# A helical minibinder against a DksA/TraR zinc finger protein

The target is a zinc finger DksA/TraR C4-type domain-containing protein from Pseudomonadota. Its binding site is formed by helices and adjoining loops, with aliphatic side chains and a tryptophan lying among charged and polar groups.

Target sequence: MAGQNMNHPDIDVEQITRQLHDARALLIDQSDESQESRATVMLDQQSVGRLSRMDALQGQAMAKAEEERRQVTIRRIDAALARLETGEFGECIECGEWIAVKRLEWDPTVLKCIECAD

The binder has 72 residues and three helices.

Starting sequence: PSPVEERVRGLLEYMENHAGKPDPYSFLWGMVRLQLLKRAYAEAGELTEEDRRAIDEAYARLSVLMEEAARQ

All structures and binding outcomes here are computed predictions, and none comes from an assay. Each variant mutates the incumbent, the best binder up to that point, and is judged against it.

## V32->T

Binder V32, on helix 2, rests against target A23, L26 and L27. There is reason to expect that V32->T makes binding neither stronger nor weaker, so the incumbent stays. Threonine keeps only the A23 contact, but its similar branched shape may make it an adequate substitute.

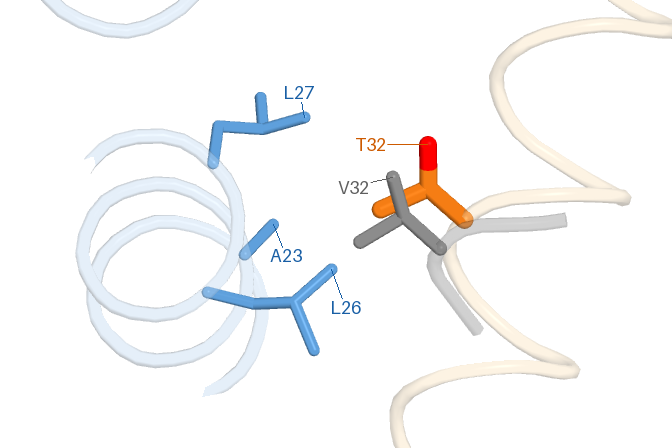
V32->T beside target A23, L26 and L27, with the old side chain gray, the new one orange and target residues blue. Here and below, any dashes link polar atoms that lie close in one sampled model; the text follows the consensus of the predictions, so the two can differ.

## E67->Y

Binder E67, on helix 3, forms a salt bridge with target R69 but lies near the like charge of target E66. Introduced into this binder, E67->Y is predicted to be neutral, and it is not kept. Tyrosine leans on target M62 instead. Losing an attraction and a repulsion together may leave the balance unchanged.

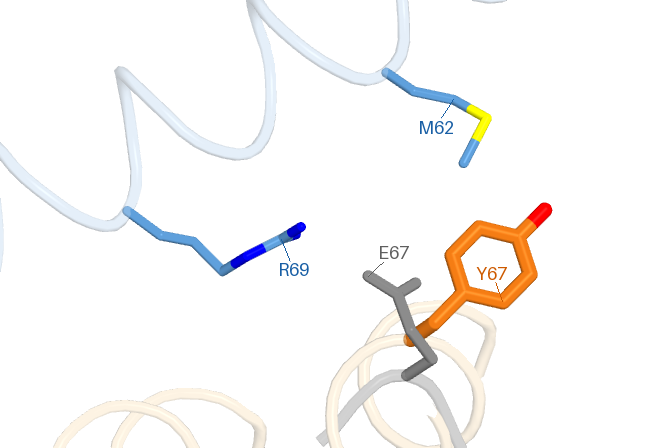
E67->Y with target M62 and R69.

## E67->H

The same glutamate, near target E66 and R69, becomes histidine. The computed effect on binding is neutral, and the incumbent stands. Histidine touches target E66 and hydrogen-bonds to it, plausibly replacing one polar interaction with another.

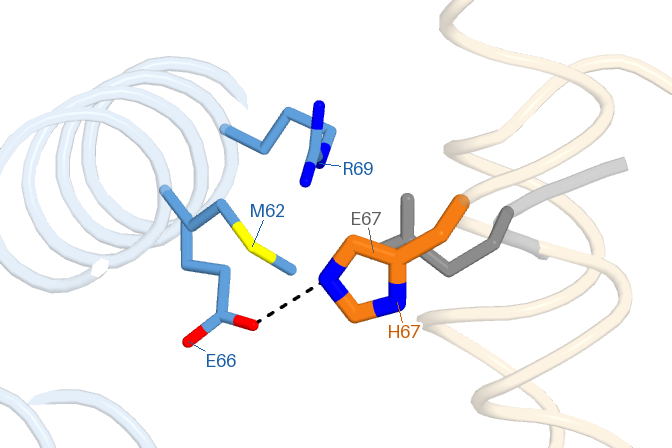
E67->H with target M62, E66 and R69.

## Y14->W + M66->Q

Binder Y14, on helix 1, contacts target K102 and W106, while M66, on helix 3, grazes target R69. Here is what the pair does in the model: it leaves affinity about unchanged. Neither mutation is kept. Tryptophan finds no steady partner, whereas glutamine hydrogen-bonds to target R69, so a gain may offset a loss.

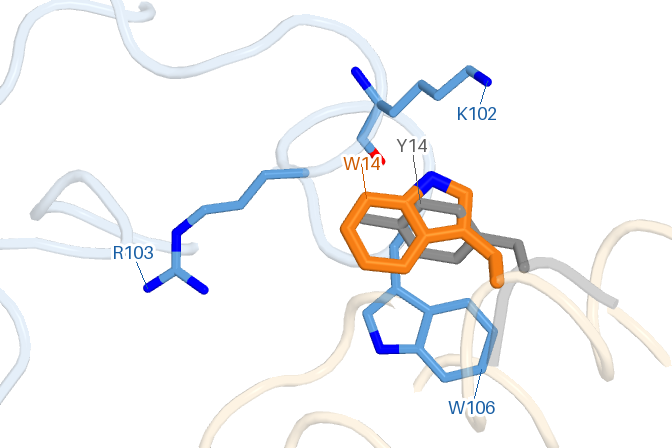
Y14->W with target K102, R103 and W106.

## L36->F + R39->K + A70->R

On binder helix 2, L36 lies against target D22, A23 and L26, and R39 pairs with target D29. Binder A70, on helix 3, skims target R69. Predicted binding under these mutations is severely impaired, and they are discarded. No reliable pose emerges, so contacts cannot explain the loss.

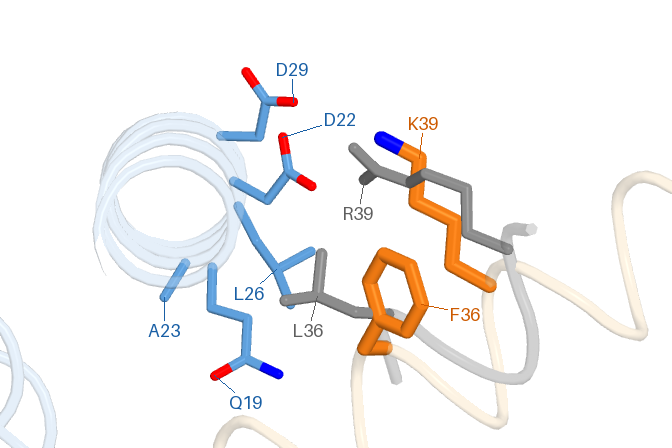
L36->F + R39->K with target D22, A23, L26 and D29.

## W29->F

Binder W29, on helix 2, sits among target L20, A23, I77, D107 and P108 and hydrogen-bonds to the backbone of target W106. There is reason to expect that W29->F makes binding much stronger, and this variant becomes the incumbent.

Phenylalanine gives up the hydrogen bond but keeps the other neighbors and adds target Q19 and T109. Elsewhere, binder Y14 reaches target R103 and binder L28 reaches target T73, although binder R39 loses its salt bridge. The smaller ring probably fits this largely nonpolar pocket better, letting the surrounding surfaces settle together.

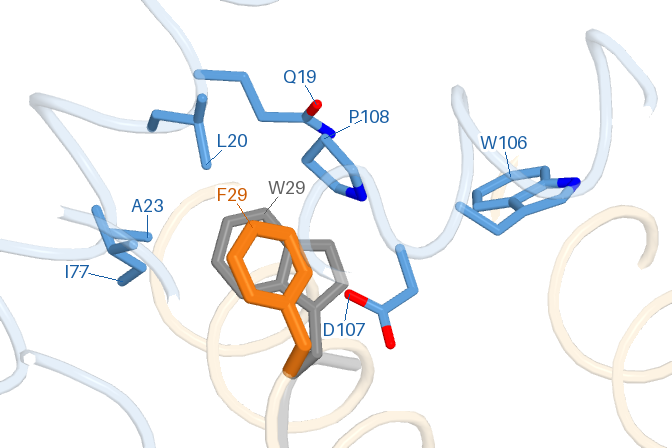
W29->F among target Q19, L20, A23, I77, W106, D107 and P108.

## L11->F + L36->F

Binder L11, on helix 1, touches target W106, and binder L36 meets target D22, A23 and L26. Introduced together, the phenylalanines are a large predicted setback and are not kept. Binder F11 still meets W106, but F36 retains only D22, and neighboring Q35 loses target L26. Both variants containing L36->F fare badly, suggesting that the ring fits poorly against this target helix, though neither isolates it.

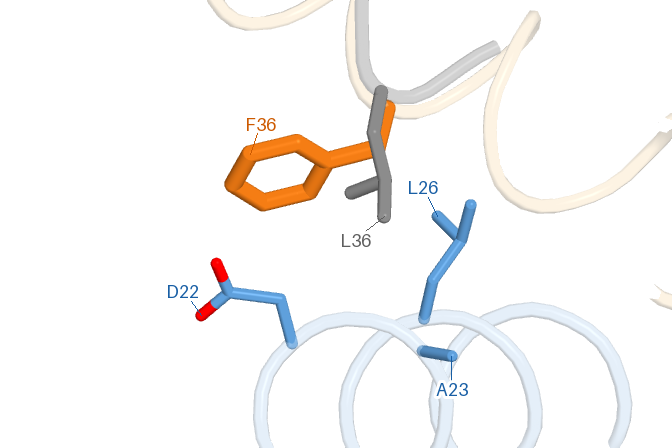
L36->F with target D22, A23 and L26.

## L11->M + L28->Q + K38->A

Binder L11 contacts target W106. On helix 2, L28 contacts target R69 and T73, while binder K38 has no steady partner. The modelled effect of the three mutations is neutral, so the incumbent remains. Methionine preserves the W106 contact, and glutamine lies along R69 while hydrogen-bonding to T73. Each appears able to do its predecessor's job.

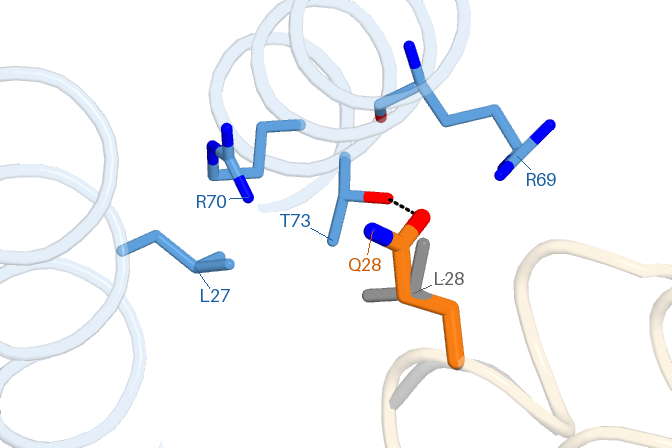
L28->Q with target L27, R69, R70 and T73.

## L11->M + V32->T + R33->Q

Binder L11 and R33 both touch target W106, and R33, on helix 2, also hydrogen-bonds to the backbone of target E105. Binder V32 meets target A23, L26 and L27. Here is what the combination does: it raises predicted affinity, and all three mutations carry forward.

Methionine stays on W106, threonine only brushes valine's partners, and glutamine turns to hydrogen-bond with target Q19. Glutamine is a plausible source of the gain, since the other two mutations appear in neutral variants, but it is not tested alone.

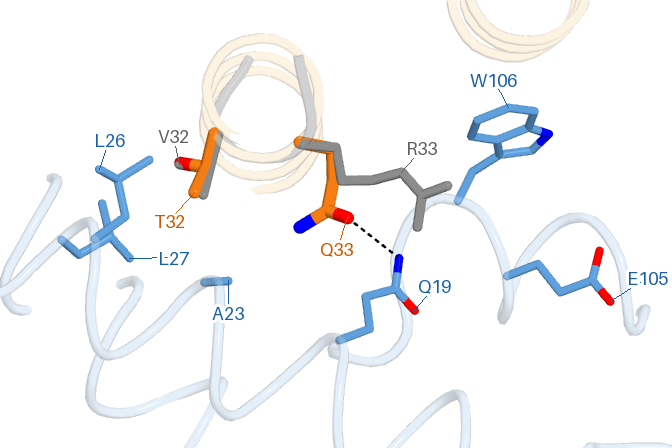
V32->T + R33->Q with target Q19, A23, L26, L27, E105 and W106.

## Y14->E + H18->I + D23->W

Binder Y14 lies across target K102, R103 and W106. In the following binder loop, H18 grazes target I114, and D23 forms a salt bridge with target R76 near the like-charged target D107. Computed binding under these mutations is greatly impaired, and the incumbent stays.

Glutamate retains only W106. Both new loop residues contact I114, and tryptophan also reaches target A117. These nonpolar contacts seemingly cannot repay the lost salt bridge and aromatic packing.

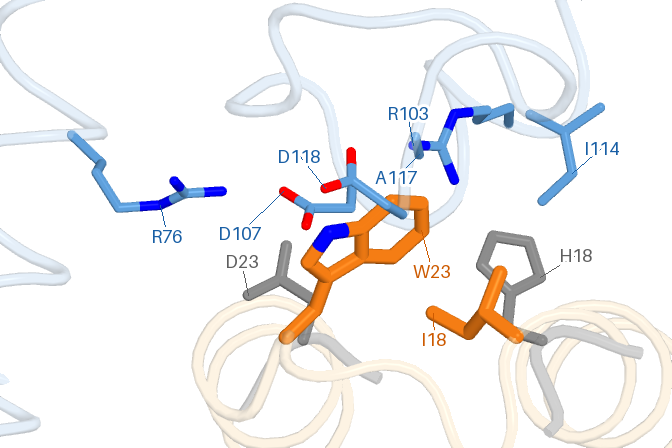
D23->W + H18->I with target R76, D107, I114 and A117.

## K21->G + L28->Q

Binder loop residue K21 touches target D118, and binder L28 now rests on target R69. There is reason to expect that this pair makes binding neither stronger nor weaker, and it is not adopted. Glycine's backbone hydrogen-bonds to D118, while glutamine shifts to target T73, apparently an even exchange.

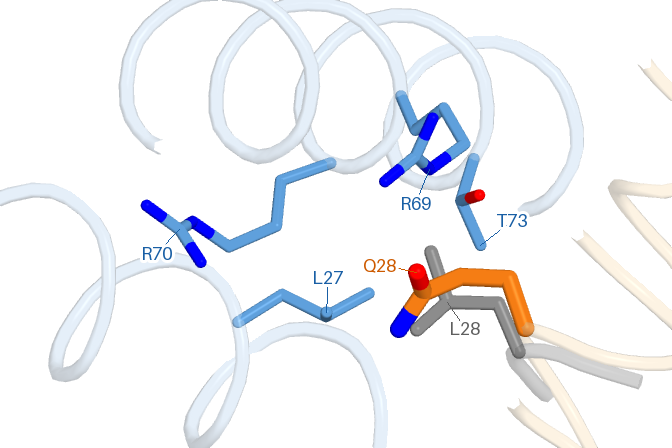
L28->Q beside target L27, R69, R70 and T73.

## R7->L + F29->L + E67->D

Binder R7, on helix 1, touches target W106, while binder F29 fills the pocket around target L20, I77 and P108, and binder E67 pairs with target R69. Introduced into this binder, the mutations are a major predicted setback and are dropped.

The binder adopts a different pose, with its L7 on target Q58, its L29 on target E66 and R69, and its D67 unengaged. Losing the ring may unseat the pocket anchor, although the other mutations could contribute.

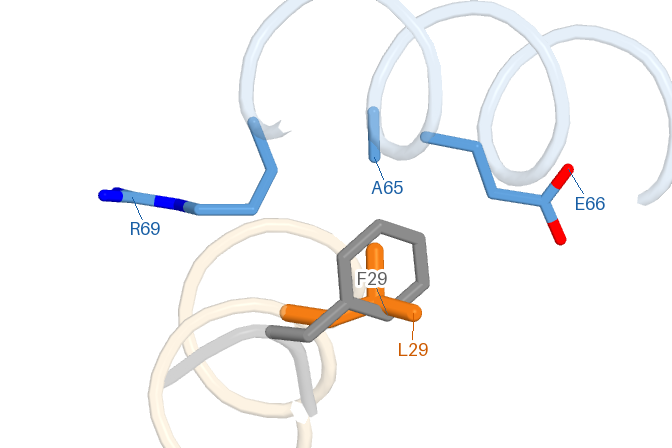
F29->L with target A65, E66 and R69, the old binder overlaid on the new pose.

## S26->K + F29->N + Q35->I

Along binder helix 2, S26 hydrogen-bonds to target D107, F29 occupies the pocket, and Q35 touches target L26 and hydrogen-bonds to target Q30. The computed effect on binding, judged against the incumbent, is a large reduction, and nothing is kept. There is no trustworthy pose to inspect, but removing the ring and two hydrogen-bonding groups together is a plausible cause.

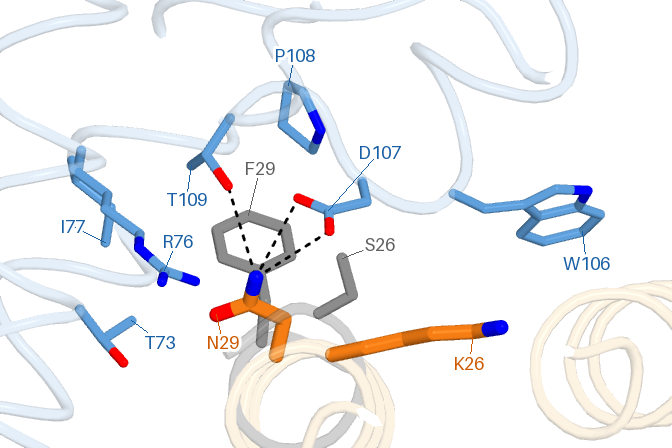
F29->N + S26->K with target I77, D107, P108 and T109.

## H18->P + Y25->N

Binder H18 lightly touches target I114, while Y25, on helix 2, spreads over target R69, V72 and R76. Here is what the pair does: it lowers predicted affinity, leaving the incumbent in place. Proline makes no steady contact. Asparagine keeps R76 and hydrogen-bonds to target T73, but probably cannot replace a broad ring lying against valine and arginine side chains.

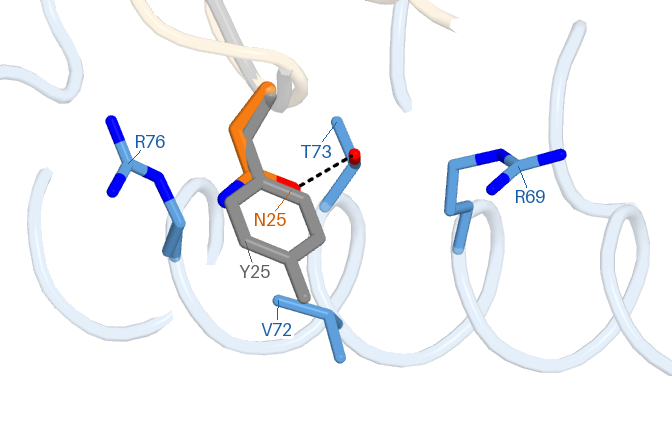
Y25->N with target R69, V72, T73 and R76.

## M66->A

In the incumbent, M66 rests against target R69. Modelled binding under M66->A is impaired, so methionine stays. Alanine has no lasting contact with the target. Reach seems to matter here, consistent with glutamine maintaining the R69 contact in an earlier, neutral variant.

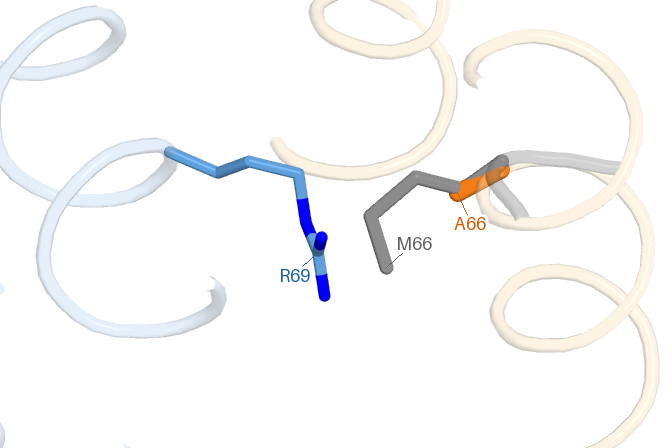
M66->A with target R69.

## G20->N

Binder loop residue G20 has only a glancing contact with target D118. There is reason to expect that G20->N leaves binding about as strong as before, and the incumbent is unchanged. Asparagine finds no steady partner, which may explain the indifference.

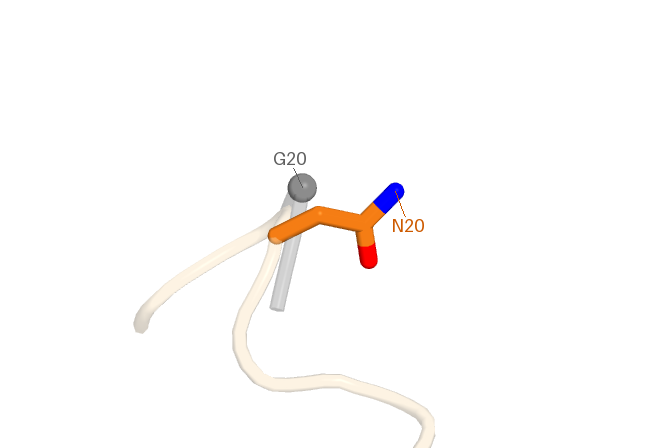
G20->N, with no target residue near enough to be drawn.

## Y14->I + T32->V + E67->Q

Binder Y14 covers target K102, R103 and W106, binder T32 brushes target A23, L26 and L27, and binder E67 pairs with target R69. Introduced together, these mutations are a predicted setback and are not retained. Valine restores closer packing, but isoleucine holds only W106 and glutamine disengages. The lost ring contacts and salt bridge may add up, although earlier variants tolerate changes at each position.

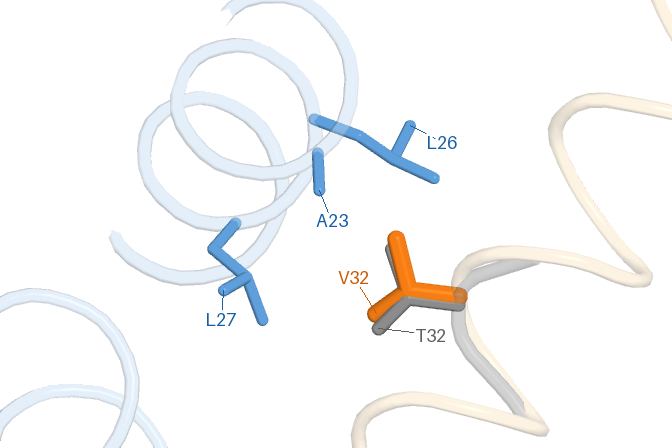
T32->V with target A23, L26 and L27.

## H18->P + G20->N

Binder H18 and G20 make only marginal contact with target I114 and D118, respectively. The predicted effect of the pair on binding is an improvement, and the variant becomes the incumbent.

Proline has no steady partner, but the backbone of binder N20 hydrogen-bonds to target R103, and binder K21 gains a hydrogen bond to the backbone of target A117. Proline restricts backbone rotation and asparagine is less flexible than glycine, so together they may favor a better-fitting loop. G20->N alone is neutral, and H18->P is never isolated.

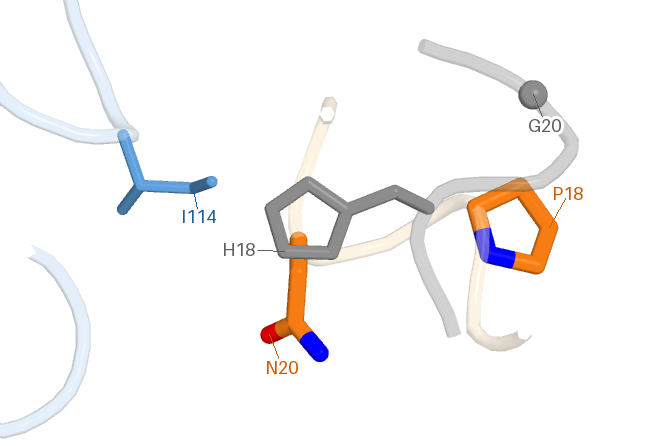
G20->N + H18->P with target I114, the old binder overlaid on the new pose.

## K21->R + F29->G + L36->H

Binder K21 contacts target I114 and A117 and hydrogen-bonds to their backbones. Binder F29 fills the pocket, and binder L36 meets target D22 and L26. Here is what these mutations do: they sharply lower computed affinity, and the incumbent stands.

Arginine extends to target D118 and histidine hydrogen-bonds to D22, but glycine leaves the pocket unfilled, and binder Q35 loses target L26 and Q30. The missing ring is the likeliest cause, though it is not isolated.

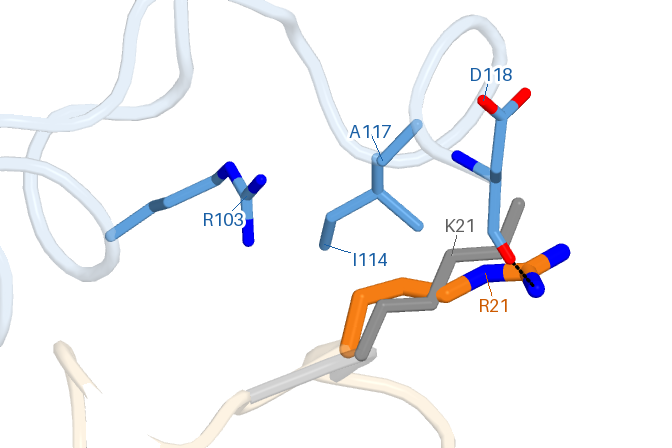
K21->R with target R103, I114, A117 and D118.

## L11->M + H18->P + G20->N + W29->F + V32->T + R33->Q

The best design overall carries these six mutations. It is predicted to bind far better than the start, and its interface is modelled with confidence.

Final sequence: PSPVEERVRGMLEYMENPANKPDPYSFLFGMTQLQLLKRAYAEAGELTEEDRRAIDEAYARLSVLMEEAARQ

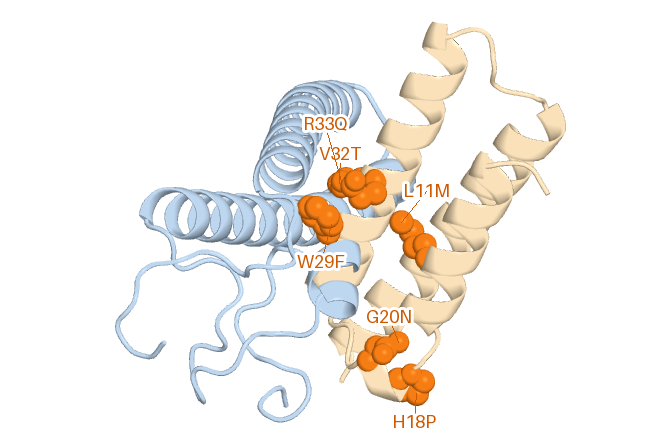
The final complex, with the target pale blue, the binder pale orange and side chains that differ from the start as orange spheres.

## What the target wants from a binder

Above all, the predictions favor phenylalanine at binder position 29, in the pocket lined by target Q19, L20, A23, I77, P108 and T109. Tryptophan does much worse, as do the combinations containing leucine, asparagine or glycine there.

Along the same helix, they favor aromatic Y25 against target R69, V72 and R76, and aliphatic L36 against target D22 and L26. Uncharged polar side chains complete this face, with binder S26, Q33 and Q35 hydrogen-bonding to target D107, Q19 and Q30, respectively.

On the flanks, the preferred binder covers target W106 with M11 and Y14, and reaches target R69 with a long side chain at position 66. Its loop pairs D23 with target R76 and carries P18 and N20 together. Binder positions 28, 32 and 67 tolerate some variety.

The predictions argue against shortening binder M66 to alanine and, less certainly because the mutations come in groups, against rings at position 36, a small residue at 25, or trading the D23 salt bridge for nonpolar bulk. A new hydrogen bond does not appear to make up for lost aromatic packing in the pocket.